# Substitutions in a minibinder against an archaeal ArsR family transcriptional regulator

Target sequence: MKRVKLINDPAELVALFRAVDSEVRRNVLSTLAEGWTMISELNEKFGDEANDIIVYYEKFKLIESRWEVNKDTGRPEKSYRTFYNAFQISTSLTFDETQELLTVVLMPDKEFIKYESKIVDLIGEDGTFANDVGRDIGVSSLTLKGLVRRSVKFDFKGHNIVPLKEEE

Starting binder, 78 residues: MNITVTFENGIPILKTDDGDEFYLIIDKDNEEIKAFGKKNPDDDEVYVLTYDVEEKKLTLKKISKEEAQEIIKELLSQ

The binder's first strand pairs with a target strand, making backbone hydrogen bonds from Ile3 to target Ile89 and from Val5 to target Phe87. Binder Phe7, Pro12, Leu24 and Ile26 cover a largely hydrophobic patch around target Phe17 and Val20. Binder Ile33, Tyr51, Val53 and Leu58 line the target helix that includes Phe95 through Leu106, while binder Leu76 meets target Arg26.

All structures and effects described here are computed, from predicted models assessed at the interface, and none is measured. Each round makes substitutions in the binder and is compared with the working design, the best one so far.

## Round 1

Leucine goes in place of Ile3, which pairs with target Ile89, and valine in place of Ile26, which rests on target Phe17 and Asp21. The modelled interface deteriorates, so the starting sequence stays. Leu3 preserves the pairing, but Val26 no longer reaches Asp21, and binder Phe7 loses target Leu16. The shorter valine may fill its space less well.

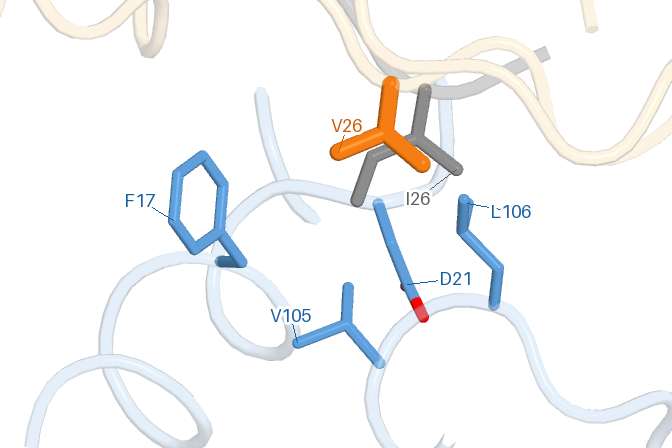
Valine in place of Ile26 near target Phe17, Asp21, Val105 and Leu106, with the old side chain gray, the new one orange and target residues blue. Only one of the repeated predictions is pictured each time, with dashes for its possible hydrogen bonds; a bond that most other predictions lack is treated as absent in the text.

## Round 2

This round puts glycine in place of Met1, which grazes target Ile89, Ser90 and Thr91, and phenylalanine in place of Leu58, which contacts target Phe95. The pair is expected to help and becomes the working design. Gly1 remains peripheral, while Phe58 spans target Phe95 and Leu102, the latter lost by binder Ile33. The larger ring plausibly covers this hydrophobic helix face better, although its effect is not isolated.

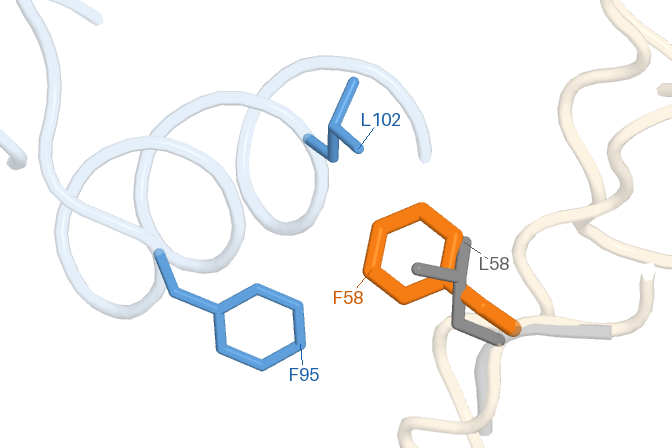
Phenylalanine in place of Leu58, with target Phe95 and Leu102.

## Round 3

Tryptophan goes in place of both Ile3, paired with target Ile89, and Ile33, which lies against target Val105 and Leu106. Serine in place of Asn9 and isoleucine in place of Gly10 alter a loop that skims target Arg26 and Ser30. The set is expected to hurt badly and is dropped. No reliable binding arrangement emerges, so crowding by the tryptophans is only a conjecture.

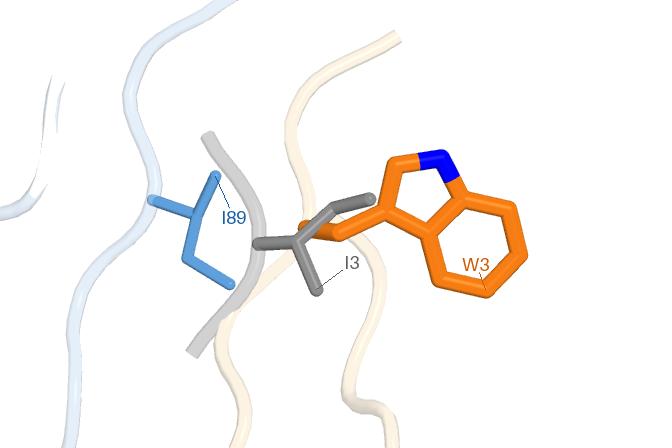
Tryptophan in place of Ile3 beside target Ile89, overlaid on the earlier design's pose.

## Round 4

The substitutions are leucine in place of Val5, paired with target Phe87, and valine in place of Glu32, which brushes target Leu106. The modelled interface deteriorates sharply, and neither is kept. Leu5 holds the pairing and reaches target Leu16, but binder Phe7 loses that residue and Val53 loses target Thr103. Leucine lacks valine's strand-favoring branch at the beta carbon and may also displace its neighbors.

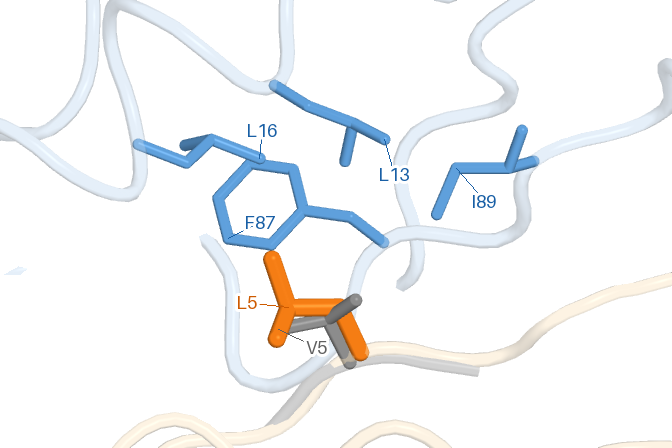
Leucine in place of Val5 among target Leu13, Leu16, Phe87 and Ile89.

## Round 5

Tryptophan goes in place of Pro12, which sits on target Val20, and leucine in place of Phe58, which covers target Phe95 and Leu102. With them come arginine in place of Glu32 and threonine in place of Ser77, both at the fringe of the site. A large deterioration follows in the model, and the working design stands. Trp12 reaches target Leu16, Val20, Leu29 and Phe87, while binder Phe7 loses Leu16 and Phe87, suggesting that the rings compete for space. Leu58 retains the helix contacts and adds target Thr98 and Gln99.

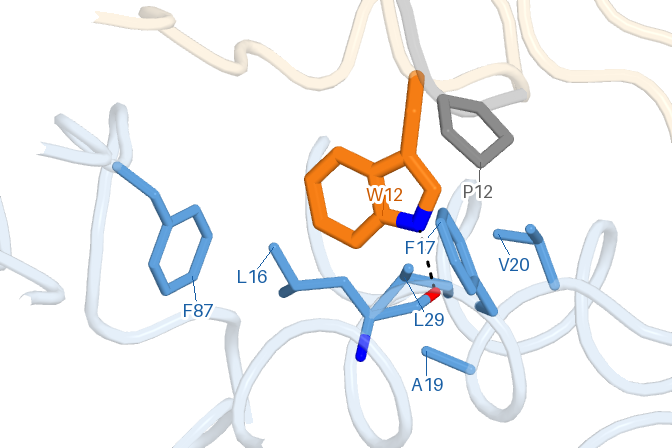
Tryptophan in place of Pro12, with target Leu16, Phe17, Ala19, Val20, Leu29 and Phe87.

## Round 6

Tyrosine goes in place of Glu32 and phenylalanine in place of Leu75, residues that lightly touch target Leu106 and Arg26, respectively. The pair is expected to hurt considerably and is discarded. Tyr32 finds no stable partner. Phe75 settles against target Arg26, but binder Leu76 loses its packing and backbone hydrogen bond there, probably a poor exchange.

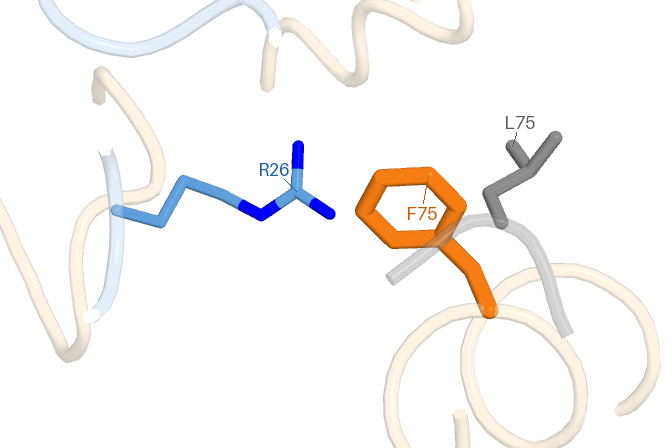
Phenylalanine in place of Leu75 beside target Arg26.

## Round 7

The variant has leucine in place of Tyr51, which contacts target Gln99 and Leu102, and valine in place of Leu76, which meets target Arg26. The modelled interface deteriorates, and both revert. Leu51 loses Gln99, and Val76 keeps the backbone hydrogen bond to Arg26 without the packing. Both smaller side chains appear to leave target surface uncovered.

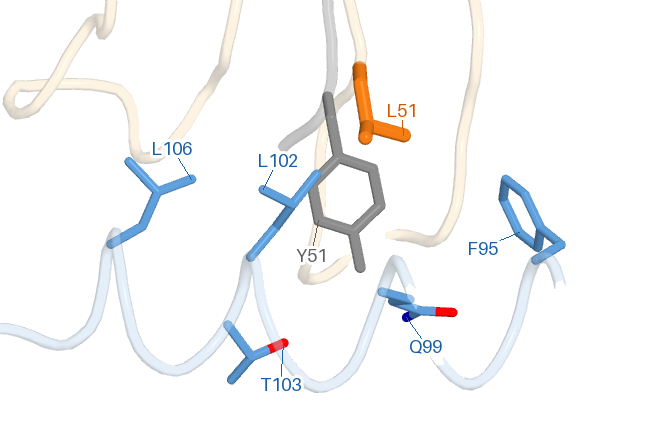
Leucine in place of Tyr51, with target Phe95, Gln99, Leu102, Thr103 and Leu106.

## Round 8

Serine goes in place of Ile3 and isoleucine in place of Val5, the residues paired with target Ile89 and Phe87. The modelled interface improves, and both enter the working design. The pairing persists, and Ile5 now also contacts Ile89. Binder Asn2 gives up its hydrogen bond to target Ser90 but, along with Thr4, meets target Gln88. Isoleucine probably adds hydrophobic bulk while keeping the beta branch, and the small serine may make room for it.

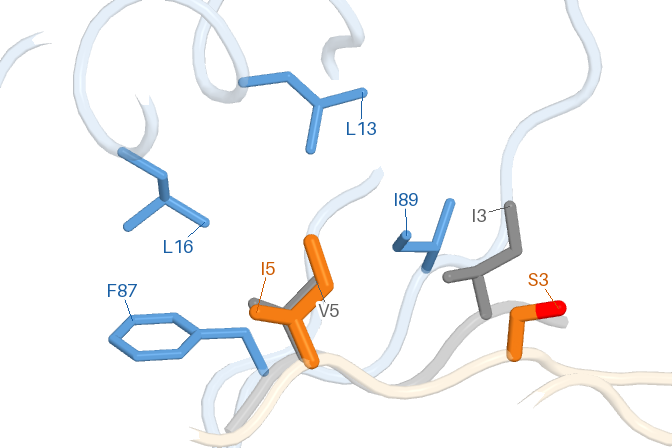
Isoleucine in place of Val5 and serine in place of Ile3, with target Leu13, Leu16, Phe87 and Ile89.

## Round 9

Leucine goes in place of both Ile5, which contacts target Phe87 and Ile89, and Lys28, which lies against target Asp21 and hydrogen-bonds to its backbone. These substitutions are expected to hurt greatly and are not retained. Leu5 trades Ile89 for target Leu16, echoing round 4, and Leu28 cannot supply the hydrogen bond. A nonpolar side chain is likely a poor match for the aspartate.

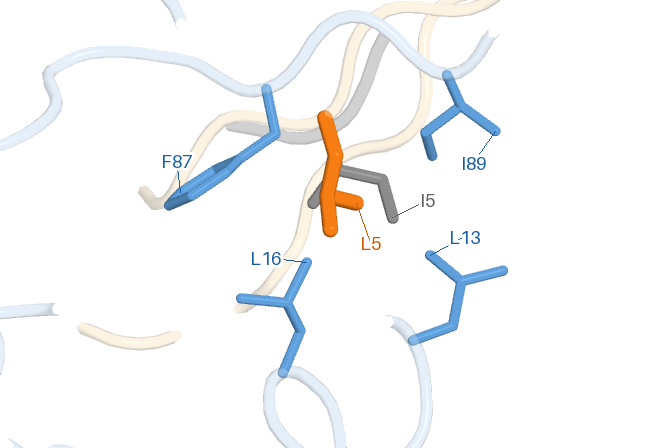
Leucine in place of Ile5 near target Leu13, Leu16, Phe87 and Ile89.

## Round 10

This round tests histidine in place of Phe7, which nestles among target Val20, Leu29 and Phe87, and methionine in place of Leu14, which grazes target Ile89. The modelled interface deteriorates markedly, leaving the working design unchanged. His7 loses Val20, and Met14 makes no lasting target contact. A smaller, more polar ring probably suits this hydrophobic pocket less well.

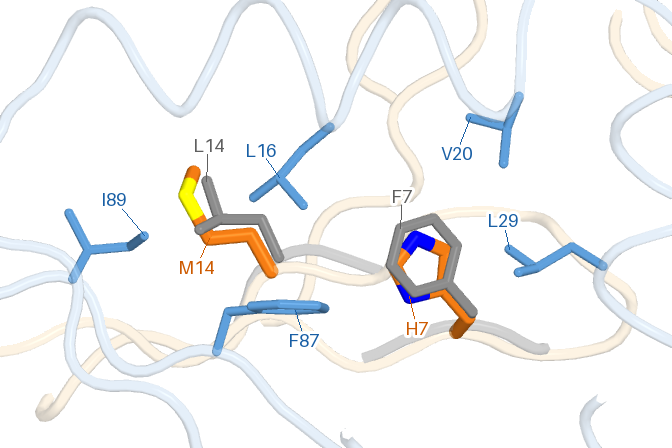
Histidine in place of Phe7 and methionine in place of Leu14, with target Leu16, Val20, Leu29, Phe87 and Ile89.

## Round 11

Tyrosine goes in place of Ile5, next to target Phe87 and Ile89, and lysine in place of Tyr51, which covers target Gln99 and Leu102. The combination is expected to hurt severely and is set aside. The complex cannot be modelled with confidence, so any reason is tentative, but a charged lysine may be ill suited to covering Leu102.

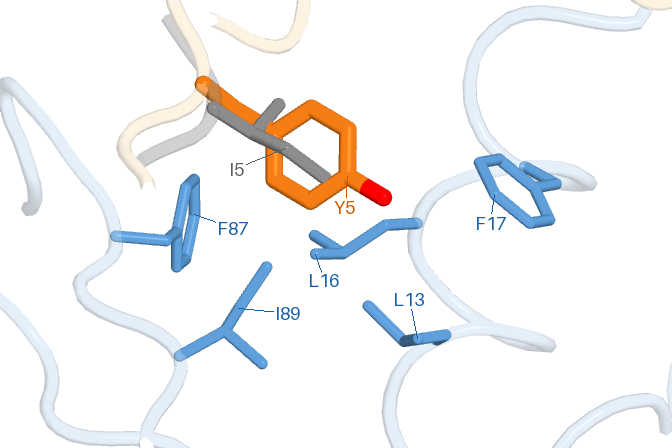
Tyrosine in place of Ile5, with target Leu13, Leu16, Phe17, Phe87 and Ile89.

## Round 12

Arginine goes in place of Val53, which rests on target Thr103 and Leu106, and isoleucine in place of Leu75, in faint contact with target Arg26. In the model the interface deteriorates steeply, and neither substitution survives. Arg53 nevertheless extends to target Met107 and Pro108 and forms a salt bridge with Glu111. Meanwhile, binder Lys28 loses its hydrogen bond to target Asp21 and approaches the like-charged Arg18. Those shifts, or a beta-branched residue in the binder's helix, may outweigh the gains.

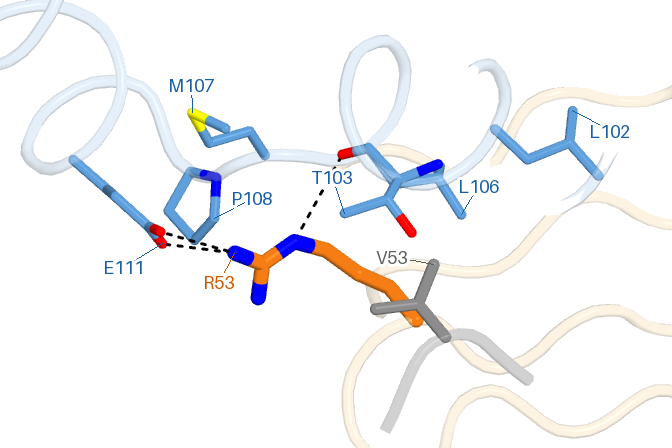
Arginine in place of Val53, with target Leu102, Thr103, Leu106, Met107, Pro108 and Glu111.

## Round 13

The substitutions are valine in place of Ser3, paired with target Ile89, and serine in place of Leu76, which holds target Arg26. They are expected to hurt substantially, so the working design stays. Val3 adds side-chain contact with Ile89, but binder Asn2 and Thr4 leave target Gln88, and Ser76 disengages from the target. Losing the leucine's anchorage on Arg26 is a plausible cause.

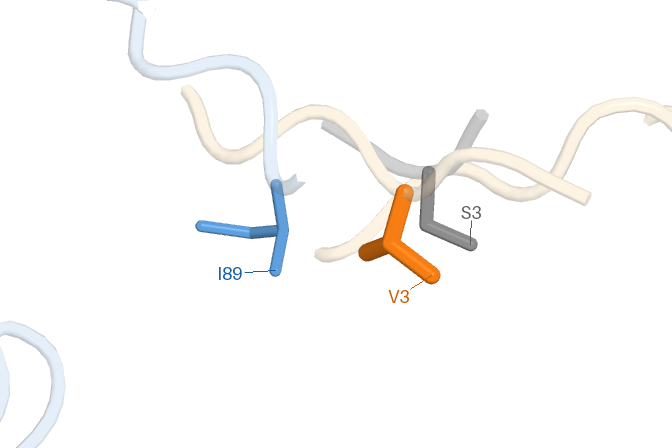
Valine in place of Ser3 beside target Ile89.

## Round 14

Isoleucine goes in place of Phe7 and serine in place of Pro12, both neighbors of target Val20. Glutamate in place of Lys28 and phenylalanine in place of Leu76 change the partners of target Asp21 and Arg26. The set is expected to hurt heavily and is abandoned. No dependable model of the complex results. Reduced hydrophobic cover and repulsion between binder Glu28 and target Asp21 are possible but untested explanations.

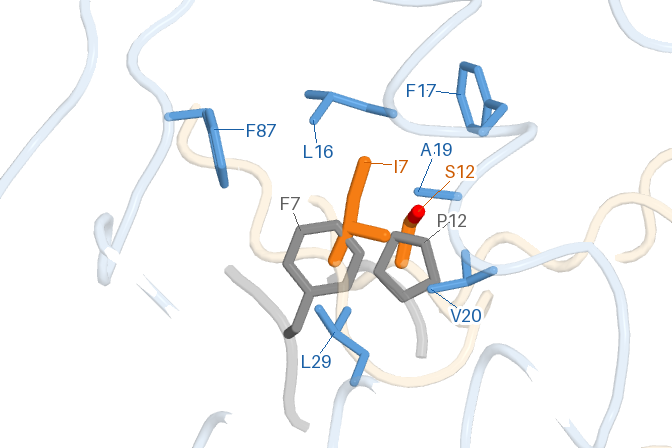
Isoleucine in place of Phe7 and serine in place of Pro12, overlaid on the earlier design's pose, with target Leu16, Phe17, Ala19, Val20, Leu29 and Phe87.

## Round 15

Leucine goes in place of Ile5, which contacts target Phe87 and Ile89, and glutamate in place of Leu76, which lies against target Arg26. The modelled interface deteriorates strongly, and the pair is dropped. Leu5 again swaps Ile89 for target Leu16. Glu76 forms no stable contact despite the nearby positive charge, suggesting that Arg26 is better engaged here through the nonpolar part of its side chain.

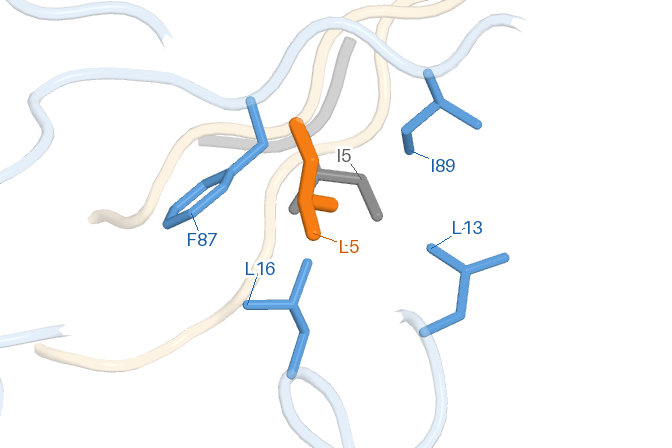
Leucine in place of Ile5, shown with target Leu13, Leu16, Phe87 and Ile89.

## Round 16

Tyrosine goes in place of Val53, which touches target Thr103 and Leu106. It comes with serine in place of Pro41, lysine in place of Glu54 and glutamate in place of Lys73, at positions without stable target contact. The set is expected to help and is carried forward. Tyr53 extends to target Met107 and Pro108 and hydrogen-bonds to Glu111, while binder Tyr51 and Lys56 engage target Thr103. As the only substituted residue touching the target, Tyr53 is the likeliest contributor. Arginine reached the same residues in round 12, so the rigid, uncharged ring may matter, though the accompanying substitutions differ.

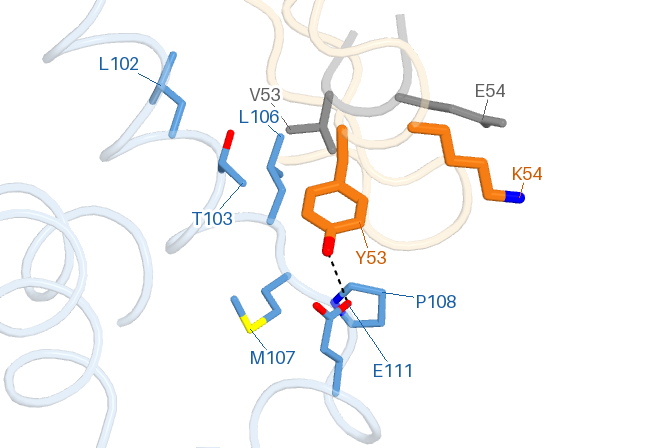
Tyrosine in place of Val53 and lysine in place of Glu54, with target Leu102, Thr103, Leu106, Met107, Pro108 and Glu111.

## Round 17

Tyrosine goes in place of Ile5, beside target Phe87 and Ile89, and arginine in place of Gln78, which skims target Ser22, Glu23 and Arg26. The modelled interface deteriorates, and the working design is retained. Tyr5 keeps its partners and adds target Leu16 and Phe17, while the Arg78 backbone hydrogen-bonds to target Glu23 and Arg26. These added contacts do not explain the result.

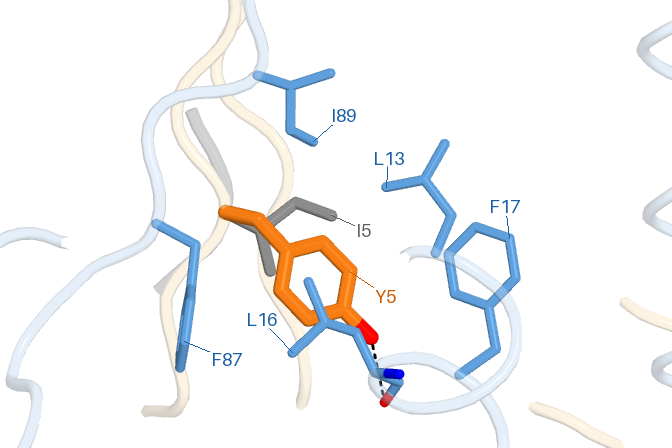
Tyrosine in place of Ile5 among target Leu13, Leu16, Phe17, Phe87 and Ile89.

## The final design

The best design combines rounds 2, 8 and 16, carrying Gly1, Ser3, Ile5, Ser41, Tyr53, Lys54, Phe58 and Glu73. Its interface is modelled with confidence and improves greatly on the start.

Final sequence: GNSTITFENGIPILKTDDGDEFYLIIDKDNEEIKAFGKKNSDDDEVYVLTYDYKEKKFTLKKISKEEAQEIIEELLSQ

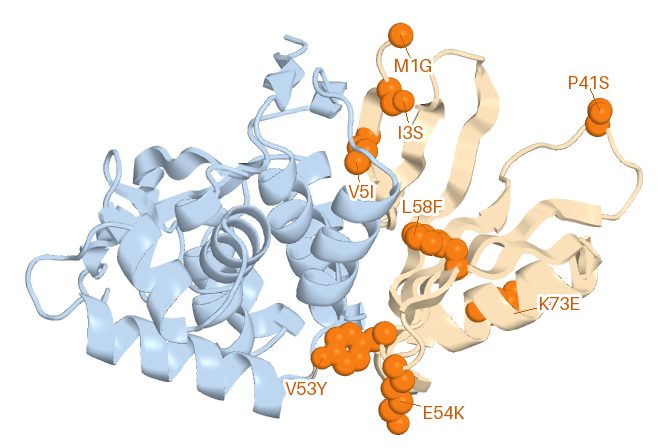
The final complex, with the target pale blue, the binder pale orange and side chains that differ from the start as orange spheres.

## What the target wants from a binder

The predictions favor a binder strand paired with target Phe87 and Ile89, with a small serine at position 3 alongside a beta-branched isoleucine at 5. They favor hydrophobic cover around target Phe17 and Val20 from binder Phe7, Pro12, Leu24, Ile26 and Ile33. Along the target helix, the preferred side chains are aromatic: Phe58 on target Phe95 and Leu102, and Tyr51 and Tyr53, whose hydroxyls can also reach target Thr103 and Glu111. At the edges, binder Lys28 complements target Asp21, and binder Leu76 holds target Arg26.

The same predictions argue against leucine or tyrosine at binder position 5, a bulky ring at 12, and replacing Phe7, Lys28, Tyr51, Leu75 or Leu76 with the residues tried. Every substitution came with others, so these preferences remain inferences. Added contacts alone are an unreliable guide, particularly when they displace established ones.